# Nanobody substitutions against a Campylobacter Tram-like protein

The target is a Tram-like protein from an unclassified Campylobacter, possibly a single domain of it. The binder is a 119-residue nanobody (VHH), and both chains are numbered sequentially, without an antibody numbering scheme.

Target: MNTLNKGINMLNFTNMNYIDLKAFTKKKTIFCALNSNAFCMSYEGKNRFLQKDGLALLSLQEELYKTFNLKQKLRYFFIKNALCSKAKTILEEKGFICSYVI

Starting binder: QVQLQESGGGLVQAGGSLRLSCAASGSGFLFATLGWYRQAPGKLRELVAAINFLGEANYADSVKGRFTISRDNAKNTVYLQMNSLKAEDTAVYYCNARKNYNGKTYNYWGQGTQVTVSS

Co-folded model of the target and the binder:
């Protein structure tokens, strides 16, 4: 059973709007979309997502919130491939809900 | 750069079933809404079903209870299971990806697959 999907309220994810990340990162495997309820990021690369990648993601999220004056309290991280336990821990400590995409 | 490829159409008797598949090439469509539209000759293209990345689906009234949309995000593939088919379901079925980007809506379409329901 995929426990990463527990606790997700599906009604919070209608009409997600992508943000252009070109000015913020050169990574082509990271994406961001949001609506009035939720801020979502995804890693769609094939490599294992490591602690250093988690720290970089947190920096990027902070920069995006500042630049676009974002207010969403619900923050999600979706990943297709392996998520390192240390990366998961630091993201969750900062309030991200981490979920596998099946 | 986005390519959507439908498959699974064909000829089927009324009351029968078909399953359509649509594979999306590329990345950056996880948060897009995926869906199926259909168009019969002389009619406007209409929404059949749509599904978001977490599996929340909506359906046209004419297909509720008979059709089921599903999505495999690892394969970037969307499916339409069509049961209890009727003659009025005869149409070209199009796969769609709707991506909202910087406040604008972009629609990406497949080439379509014919579904013909005979009595």
């Amino acid at each position: 059973m995929n426990t990463l999907n527990k606790g997700i309220n599906m009604l919070n994810f209608t009409n997600m709007n992508y943000i252009d990340l070109k000015a913020f990162t050169k990574k082509k495997t990271i994406f961001c979309a949001l609506n009035s309820n939720a801020f979502c990021m995804s890693y769609e690369g094939k490599n294992r997502f490591l602690q250093k990648d988690g720290l970089a993601l947190l920096s990027l999220q902070e920069e995006l919130y500042k630049t676009f004056n974002l207010k969403q309290k619900l923050r999600y991280f979706f990943i297709k491939n392996a998520l390192c336990s240390k990366a998961k821990t630091i993201l969750e400590e900062k309030g991200f809900i981490c979920s596998y995409v099946i | 750069q986005v390519q959507l490829q439908e498959s699974g159409g064909g000829l089927v008797q009324a009351g029968g079933s078909l399953r359509l598949s649509c594979a999306a090439s590329g990345s950056g469509f996880l948060f897009a809404t995926l869906g199926w539209y259909r168009q019969a000759p002389g009619k406007l293209r209409e929404l059949v079903a749509a599904i978001n990345f977490l599996g929340e689906a909506n359906y046209a009234d004419s297909v509720k209870g008979r059709f089921t949309i599903s999505r495999d995000n690892a394969k970037n593939t969307v499916y339409l299971q069509m049961n209890s088919l009727k003659a009025e379901d005869t149409a070209v079925y199009y796969c769609n990806a709707r991506k909202n980007y910087n406040g604008k809506t972009y629609n990406y379409w497949g080439q379509g697959t014919q579904v013909t329901v005979s009595s």

The site combines a target loop running from F13 to D20 with strand residues that include F31, A33, C40 to S42 and F78. Target E44, K80 and V101 also lie within the binder's reach.

All structures and binding effects described here are computed, and none is measured. Each round alters the reference, meaning the best design so far, and is compared with it.

## Round 1: F31Y

Binder F31, in CDR1, nestles among target M16, Y18, A33, C40, M41, S42 and F78, with a backbone hydrogen bond to Y18. F31Y: a worse binder, by prediction.

Tyrosine keeps most of these contacts and hydrogen bonds to the backbone of target M41. That bond probably fails to repay the cost of burying a hydroxyl in a largely nonpolar pocket.

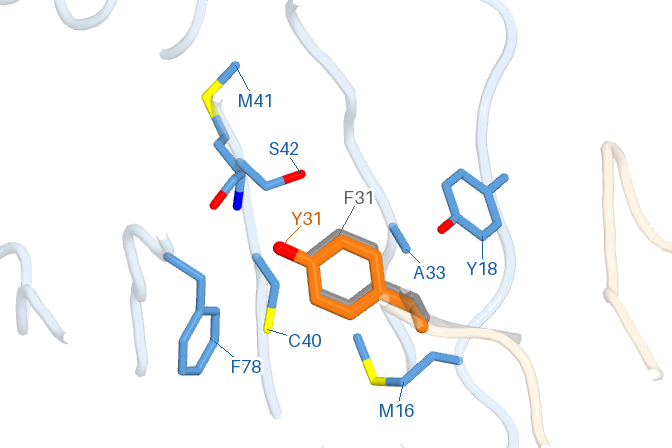
F31Y among target M16, Y18, A33, C40, M41, S42 and F78, with the old side chain gray, the new one orange and target residues blue. In every panel, a dashed line is a polar contact in that particular model; the description keeps to bonds found in a majority of the models.

## Round 2: F31E/G103H

Binder F31 fills that pocket, while the backbone of G103, in CDR3, hydrogen bonds to target N17. F31E/G103H seems to diminish predicted affinity sharply.

The variant cannot be placed reliably on the target. Burying a carboxylate in place of an aromatic ring is a plausible cause, though the histidine may contribute.

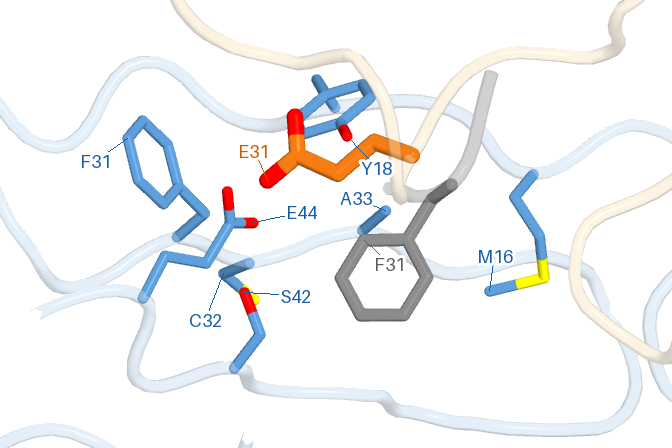
F31E, with the variant laid onto the earlier pose, near target M16, Y18, A33 and S42.

## Round 3: R98Q

Binder R98, in CDR3, has no lasting contact with the target. Predicted affinity after R98Q stands above that of the reference, and the substitution is carried forward.

Glutamine makes no lasting contact either, and the backbone bonds from binder L30 and N102 to target Y18 disappear. The contacts do not explain the gain.

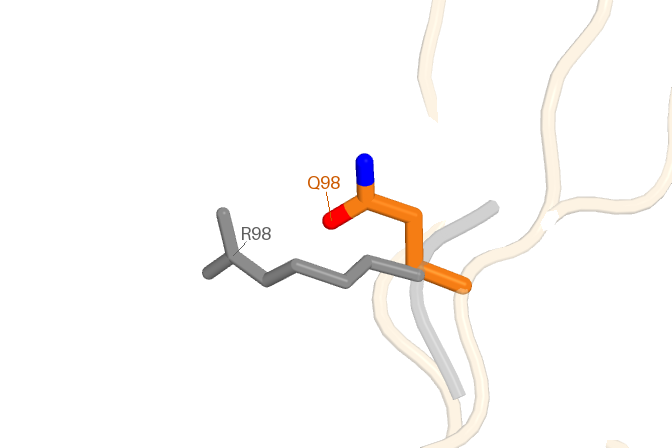
R98Q, with no target residue close enough to draw.

## Round 4: Y101N/N102F

In CDR3, binder Y101 rests against target Y18, and N102 only grazes N17 and Y18. For modelled binding, Y101N/N102F is about neutral, so the reference stays.

The asparagine hydrogen bonds to the backbone of target Y18. The phenylalanine lies against target N17, I19 and L34, with a backbone bond to N17, while binder N100 and G103 lose their contacts with N17. Gains and losses may cancel.

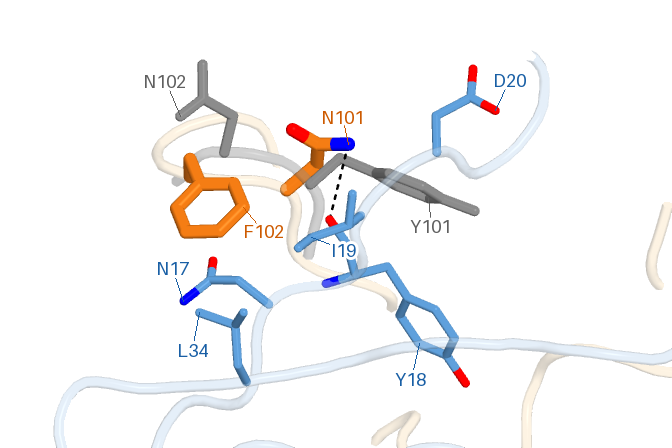
Y101N/N102F beside target N17, Y18, I19, D20 and L34.

## Round 5: A32L

Binder A32, in CDR1, just brushes target Y18. With A32L, the binder is predicted to bind less avidly.

Leucine gains no firmer contact. Binder G28 loses its backbone bonds to target Y18 and E44, and binder F29 and L30 bond to E44 instead, suggesting that the extra bulk displaces CDR1.

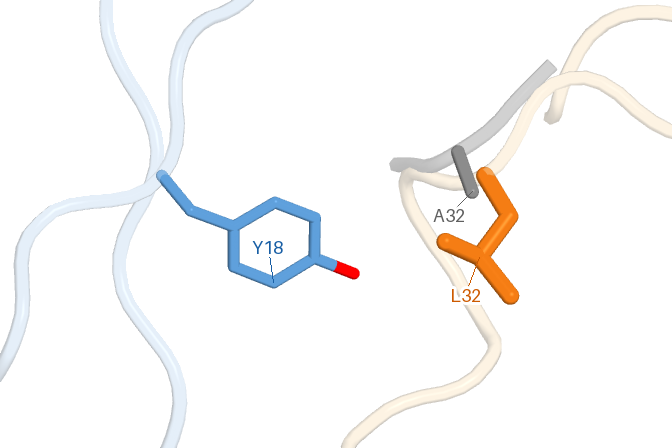
A32L next to target Y18.

## Round 6: F31V/N100R/Y101F/G103Y

Binder F31 occupies the pocket, N100 touches target N17 and pairs backbones with Y18, Y101 leans on Y18, and G103 bonds to N17. The variant's modelled engagement with the target fades markedly.

No dependable binding position emerges. Valine may underfill the pocket, but its effect cannot be separated from the CDR3 changes.

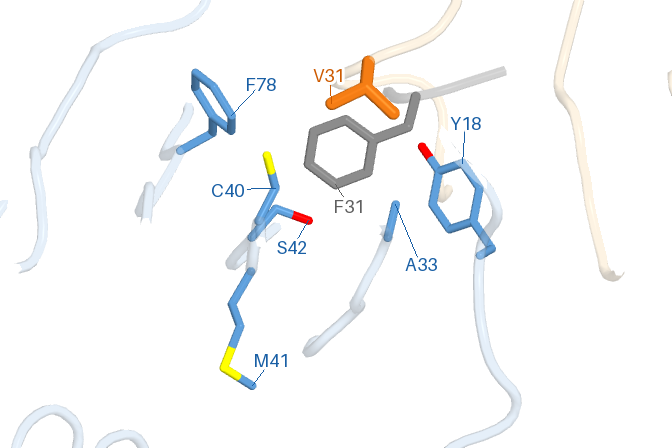
F31V among target Y18, A33, C40, M41, S42 and F78.

## Round 7: N52D

Binder N52, in CDR2, makes no persistent target contact. N52D: essentially no change in predicted binding, and the reference is kept.

Aspartate also stays clear of the target, which may be why the charge matters little. Binder N73 loses its packing against target V101 and I102 without evident cost.

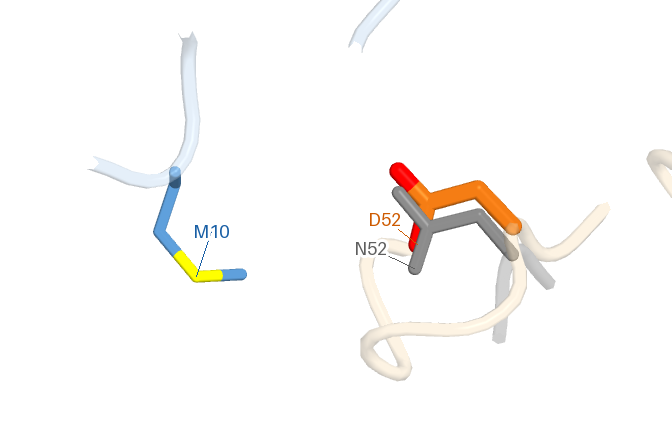
N52D near target M10.

## Round 8: N100D/Y101R

Binder N100 touches target N17 and pairs backbones with Y18, whose ring supports binder Y101. N100D/Y101R seems to reduce computed affinity.

Aspartate preserves the asparagine's contacts, but arginine only skims target N17 and Y18. Lost packing is a possible cause, as is the new negative charge at position 100.

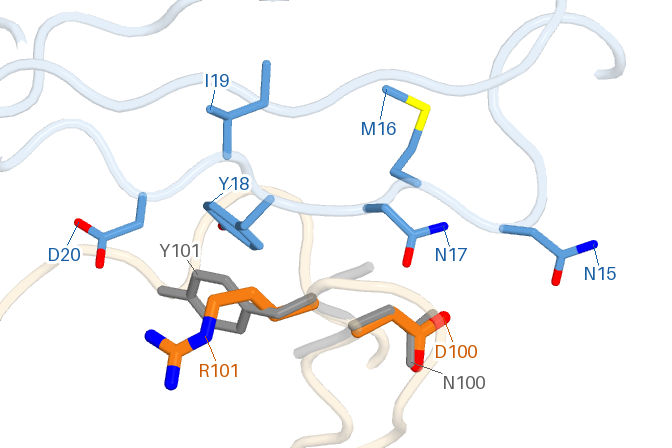
N100D/Y101R along the target loop from N15 to D20.

## Round 9: N100W

Binder N100 again starts against target N17, with its backbone bonded to that of Y18. Modelled affinity after N100W stands below that of the reference.

Tryptophan keeps the same contacts, so they offer no explanation. The large ring finds no new partner.

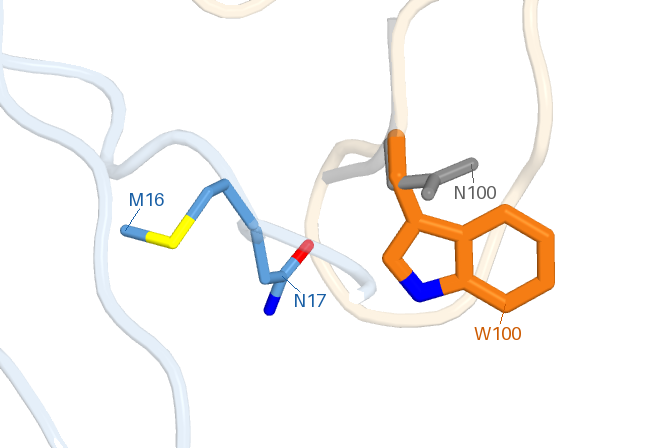
N100W beside target M16 and N17.

## Round 10: F29K/L54Y

Binder F29, in CDR1, lightly touches target Y18 and E44, while L54, in CDR2, sits against M10 and F13. For predicted binding, F29K/L54Y is highly detrimental.

The complex has no trustworthy arrangement. Both substitutions make nonpolar positions more polar, and either could be responsible.

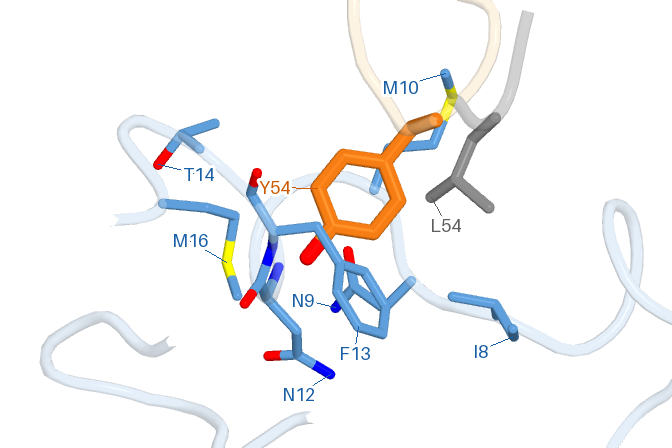
L54Y, with the variant laid onto the earlier pose, near target M10, F13, T14 and M16.

## Round 11: G28W/F31M/N100V/N102S

The backbone of binder G28, in CDR1, bonds to target Y18 and E44. Binder F31 fills the pocket, and N100 and N102 run beside target N17 and Y18. With these substitutions, the binder is expected to bind far less avidly.

Its placement becomes uncertain. Crowding at position 28 and loss of the pocket's ring are both candidates, though neither is isolated.

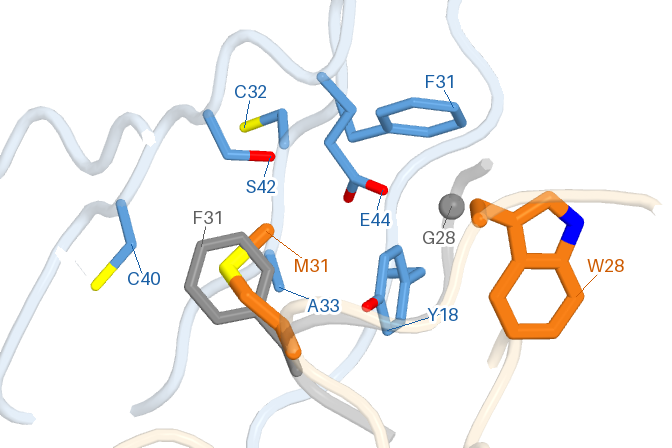
G28W/F31M near target Y18, F31, A33, C40, S42 and E44.

## Round 12: G28K/L30Y

Binder G28 holds target Y18 and E44 through its backbone, and L30 lies against target F78 and V101. The G28K/L30Y variant's predicted engagement falls steeply.

No convincing complex forms. Lysine might seem a good partner for target E44, but there may be no room for it, or for the larger tyrosine.

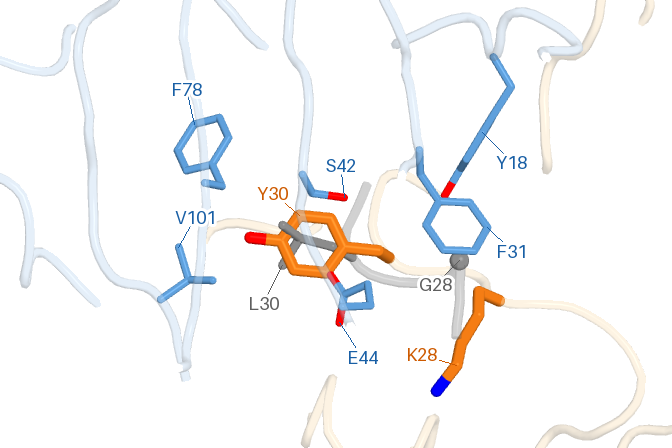
G28K/L30Y near target Y18, E44, F78 and V101.

## Round 13: F29M/L30I/L54K/Y101R

Binder F29 grazes target Y18 and E44, L30 meets F78 and V101, L54 meets M10 and F13, and binder Y101 rests on Y18. F29M/L30I/L54K/Y101R: a far worse binder, as modelled.

The variant finds no reliable position. Positive charges replacing side chains that lay against nonpolar surface could be the cause, but the CDR1 changes cannot be excluded.

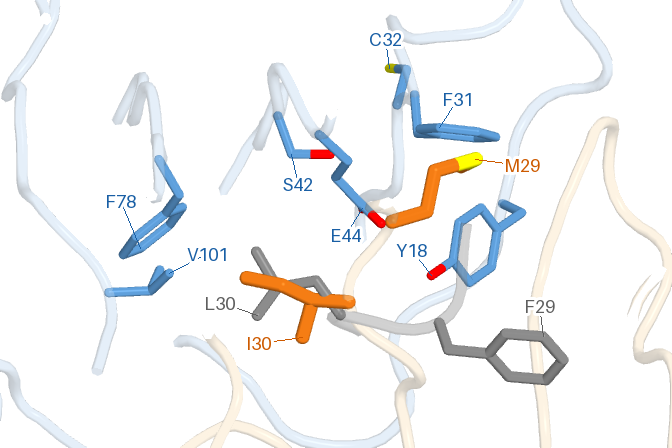
F29M/L30I, with the variant laid onto the earlier pose, near target Y18, E44, F78 and V101.

## Round 14: F29G/L54M

Binder F29 has only glancing contact with target Y18 and E44, and L54 covers M10 and F13. F29G/L54M seems to diminish predicted affinity greatly.

The binding geometry is left unresolved. Methionine is a mild replacement for leucine, so one untested inference is that glycine removes a side chain that supports CDR1.

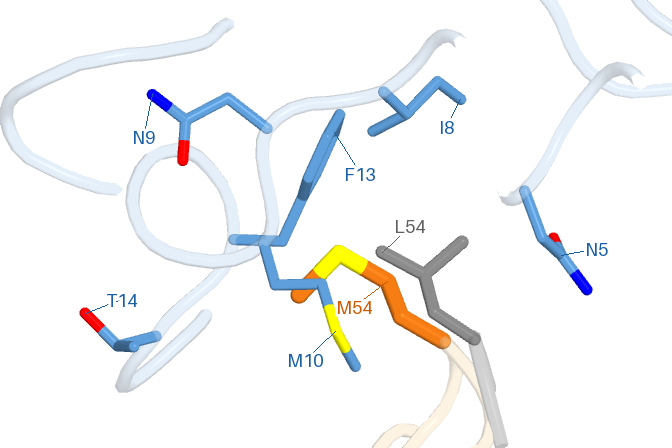
L54M, with the variant laid onto the earlier pose, near target I8, M10, F13 and T14.

## Round 15: G28L

Binder G28 reaches target Y18 and E44 through backbone hydrogen bonds. Computed affinity after G28L stands far below that of the reference.

Leucine holds no lasting contact, and the damage spreads: binder F31 leaves target S42, L54 leaves F13, and N73 loses its backbone bond to target I102. Glycine probably permits a close approach or a backbone shape that larger residues cannot, which also fits the tryptophan and lysine variants.

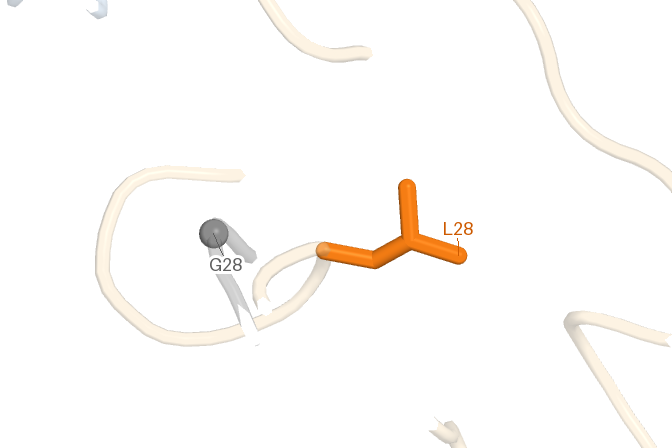
G28L, with the old binder laid onto the new pose and no target residue close enough to draw.

## Round 16: L54I/G103L

Binder L54 contacts target M10 and F13, and G103 offers a backbone bond to N17. For predicted binding, L54I/G103L is beneficial, and the variant becomes the reference.

Isoleucine keeps the same partners, while the new leucine retains the bond to target N17 and adds packing against it. Binder L30 and N102 regain their backbone bonds to target Y18, and Y101 bonds to D20. A better seated CDR3 may explain the gain, although neither substitution is tested alone.

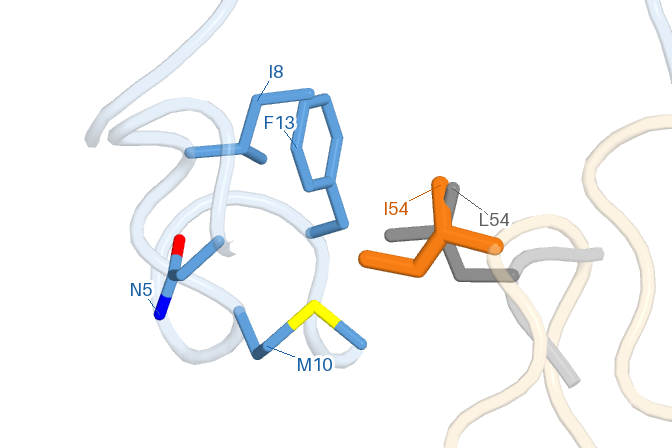
L54I near target N5, I8, M10 and F13.

## Round 17: F29I/I54F/N58K/Y101I

Binder F29 brushes target Y18 and E44, I54 touches M10 and F13, and N58 has no regular partner. Binder Y101 lies against target Y18 and D20 and hydrogen bonds to D20. With this set, the binder is predicted to bind more avidly, and all the substitutions are carried forward.

Binder I29 remains peripheral, and I101 keeps the packing without the hydrogen bond. Binder F54 now meets target T14 and M16, K58 and T33 contact F13, and N52 and E56 bond to the backbone of T14. This broader hold on the target loop may drive the gain, but no substitution can be credited alone.

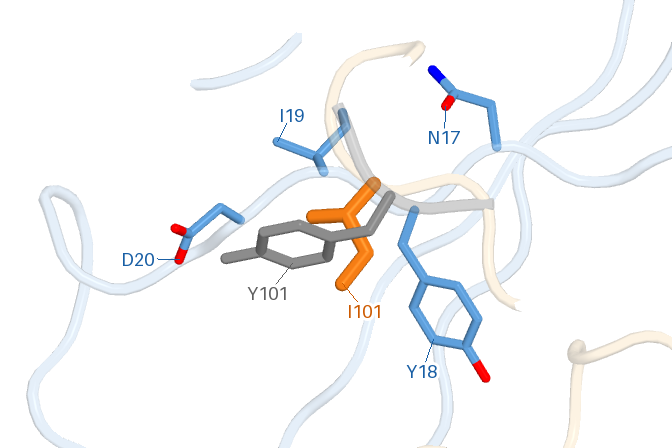
Y101I beside target N17, Y18, I19 and D20.

## Round 18: L30D/A32M

Binder L30 touches target V101 and bonds through its backbone to Y18, which A32 only grazes. The L30D/A32M variant's computed engagement weakens severely.

Aspartate forms a salt bridge with target K80 but also sits near the like charge of E44. Methionine gains no firm contact, and binder E56 and N102 lose bonds to target T14 and D20, respectively. Repulsion, lost nonpolar packing and bulk at position 32 may all contribute.

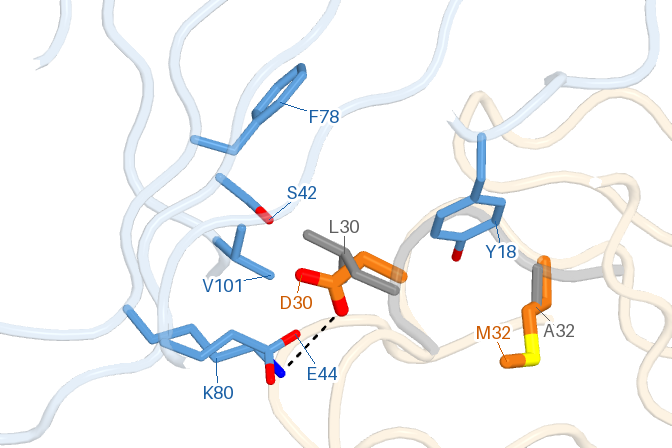
L30D/A32M near target Y18, E44, K80 and V101.

## Round 19: I101P

Binder I101 lies against target Y18 and D20. I101P: a much worse binder, according to the prediction.

Proline keeps only a faint contact with target Y18. Binder L103 loses its bond to target N17, and E56 its bond to the backbone of T14. Proline's constrained backbone probably distorts the CDR3 stretch that follows the target loop.

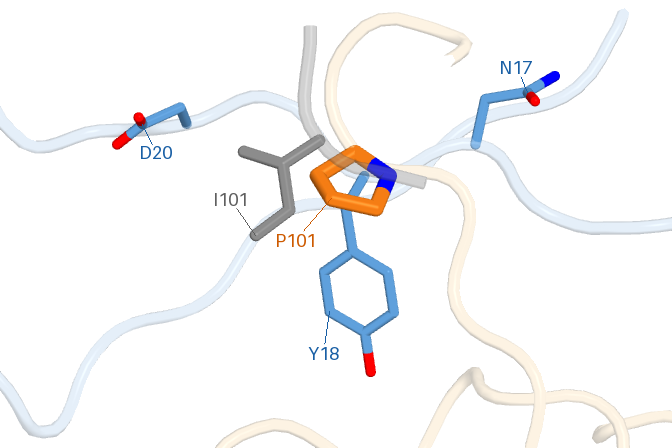
I101P beside target N17, Y18 and D20.

## The best design

The round 17 variant is the best overall, carrying F29I/L54F/N58K/R98Q/Y101I/G103L relative to the start. It is predicted to bind far better than the starting nanobody, with a confidently modelled interface.

Final binder: QVQLQESGGGLVQAGGSLRLSCAASGSGILFATLGWYRQAPGKLRELVAAINFFGEAKYADSVKGRFTISRDNAKNTVYLQMNSLKAEDTAVYYCNAQKNINLKTYNYWGQGTQVTVSS

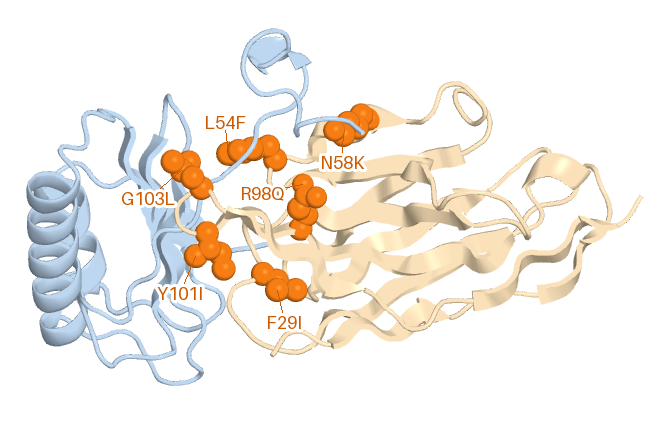
The whole final complex, with the target pale blue, the binder pale orange and side chains that differ from the start as orange spheres.

## What this target wants

In CDR1, the predictions favor phenylalanine at binder position 31, filling the pocket around target Y18, A33, C40 and F78, and glycine at 28, whose backbone bonds to Y18 and E44. Leucine at 30 and alanine at 32 complete this region. Isoleucine at 29 appears acceptable.

In CDR3, they favor a backbone that follows target N17 to D20, with asparagine at binder position 100, a side chain such as isoleucine at 101 to lie against Y18, and leucine at 103 against N17. Glutamine is preferred to arginine at 98, for reasons the contacts leave open.

In CDR2, the favored arrangement puts binder F54 against target T14 and M16, with N52 and E56 hydrogen bonding to T14 and K58 lying on F13. The support for these choices, and for those at 29, 101 and 103, comes from combined substitutions.

The clearest things to avoid, as modelled, are bulk at binder positions 28, 32 and 100, a hydroxyl at 31 and proline at 101. Charge at 30 or 31 also looks unfavorable, though it appears only alongside other changes. A new hydrogen bond or salt bridge does not by itself predict tighter binding here.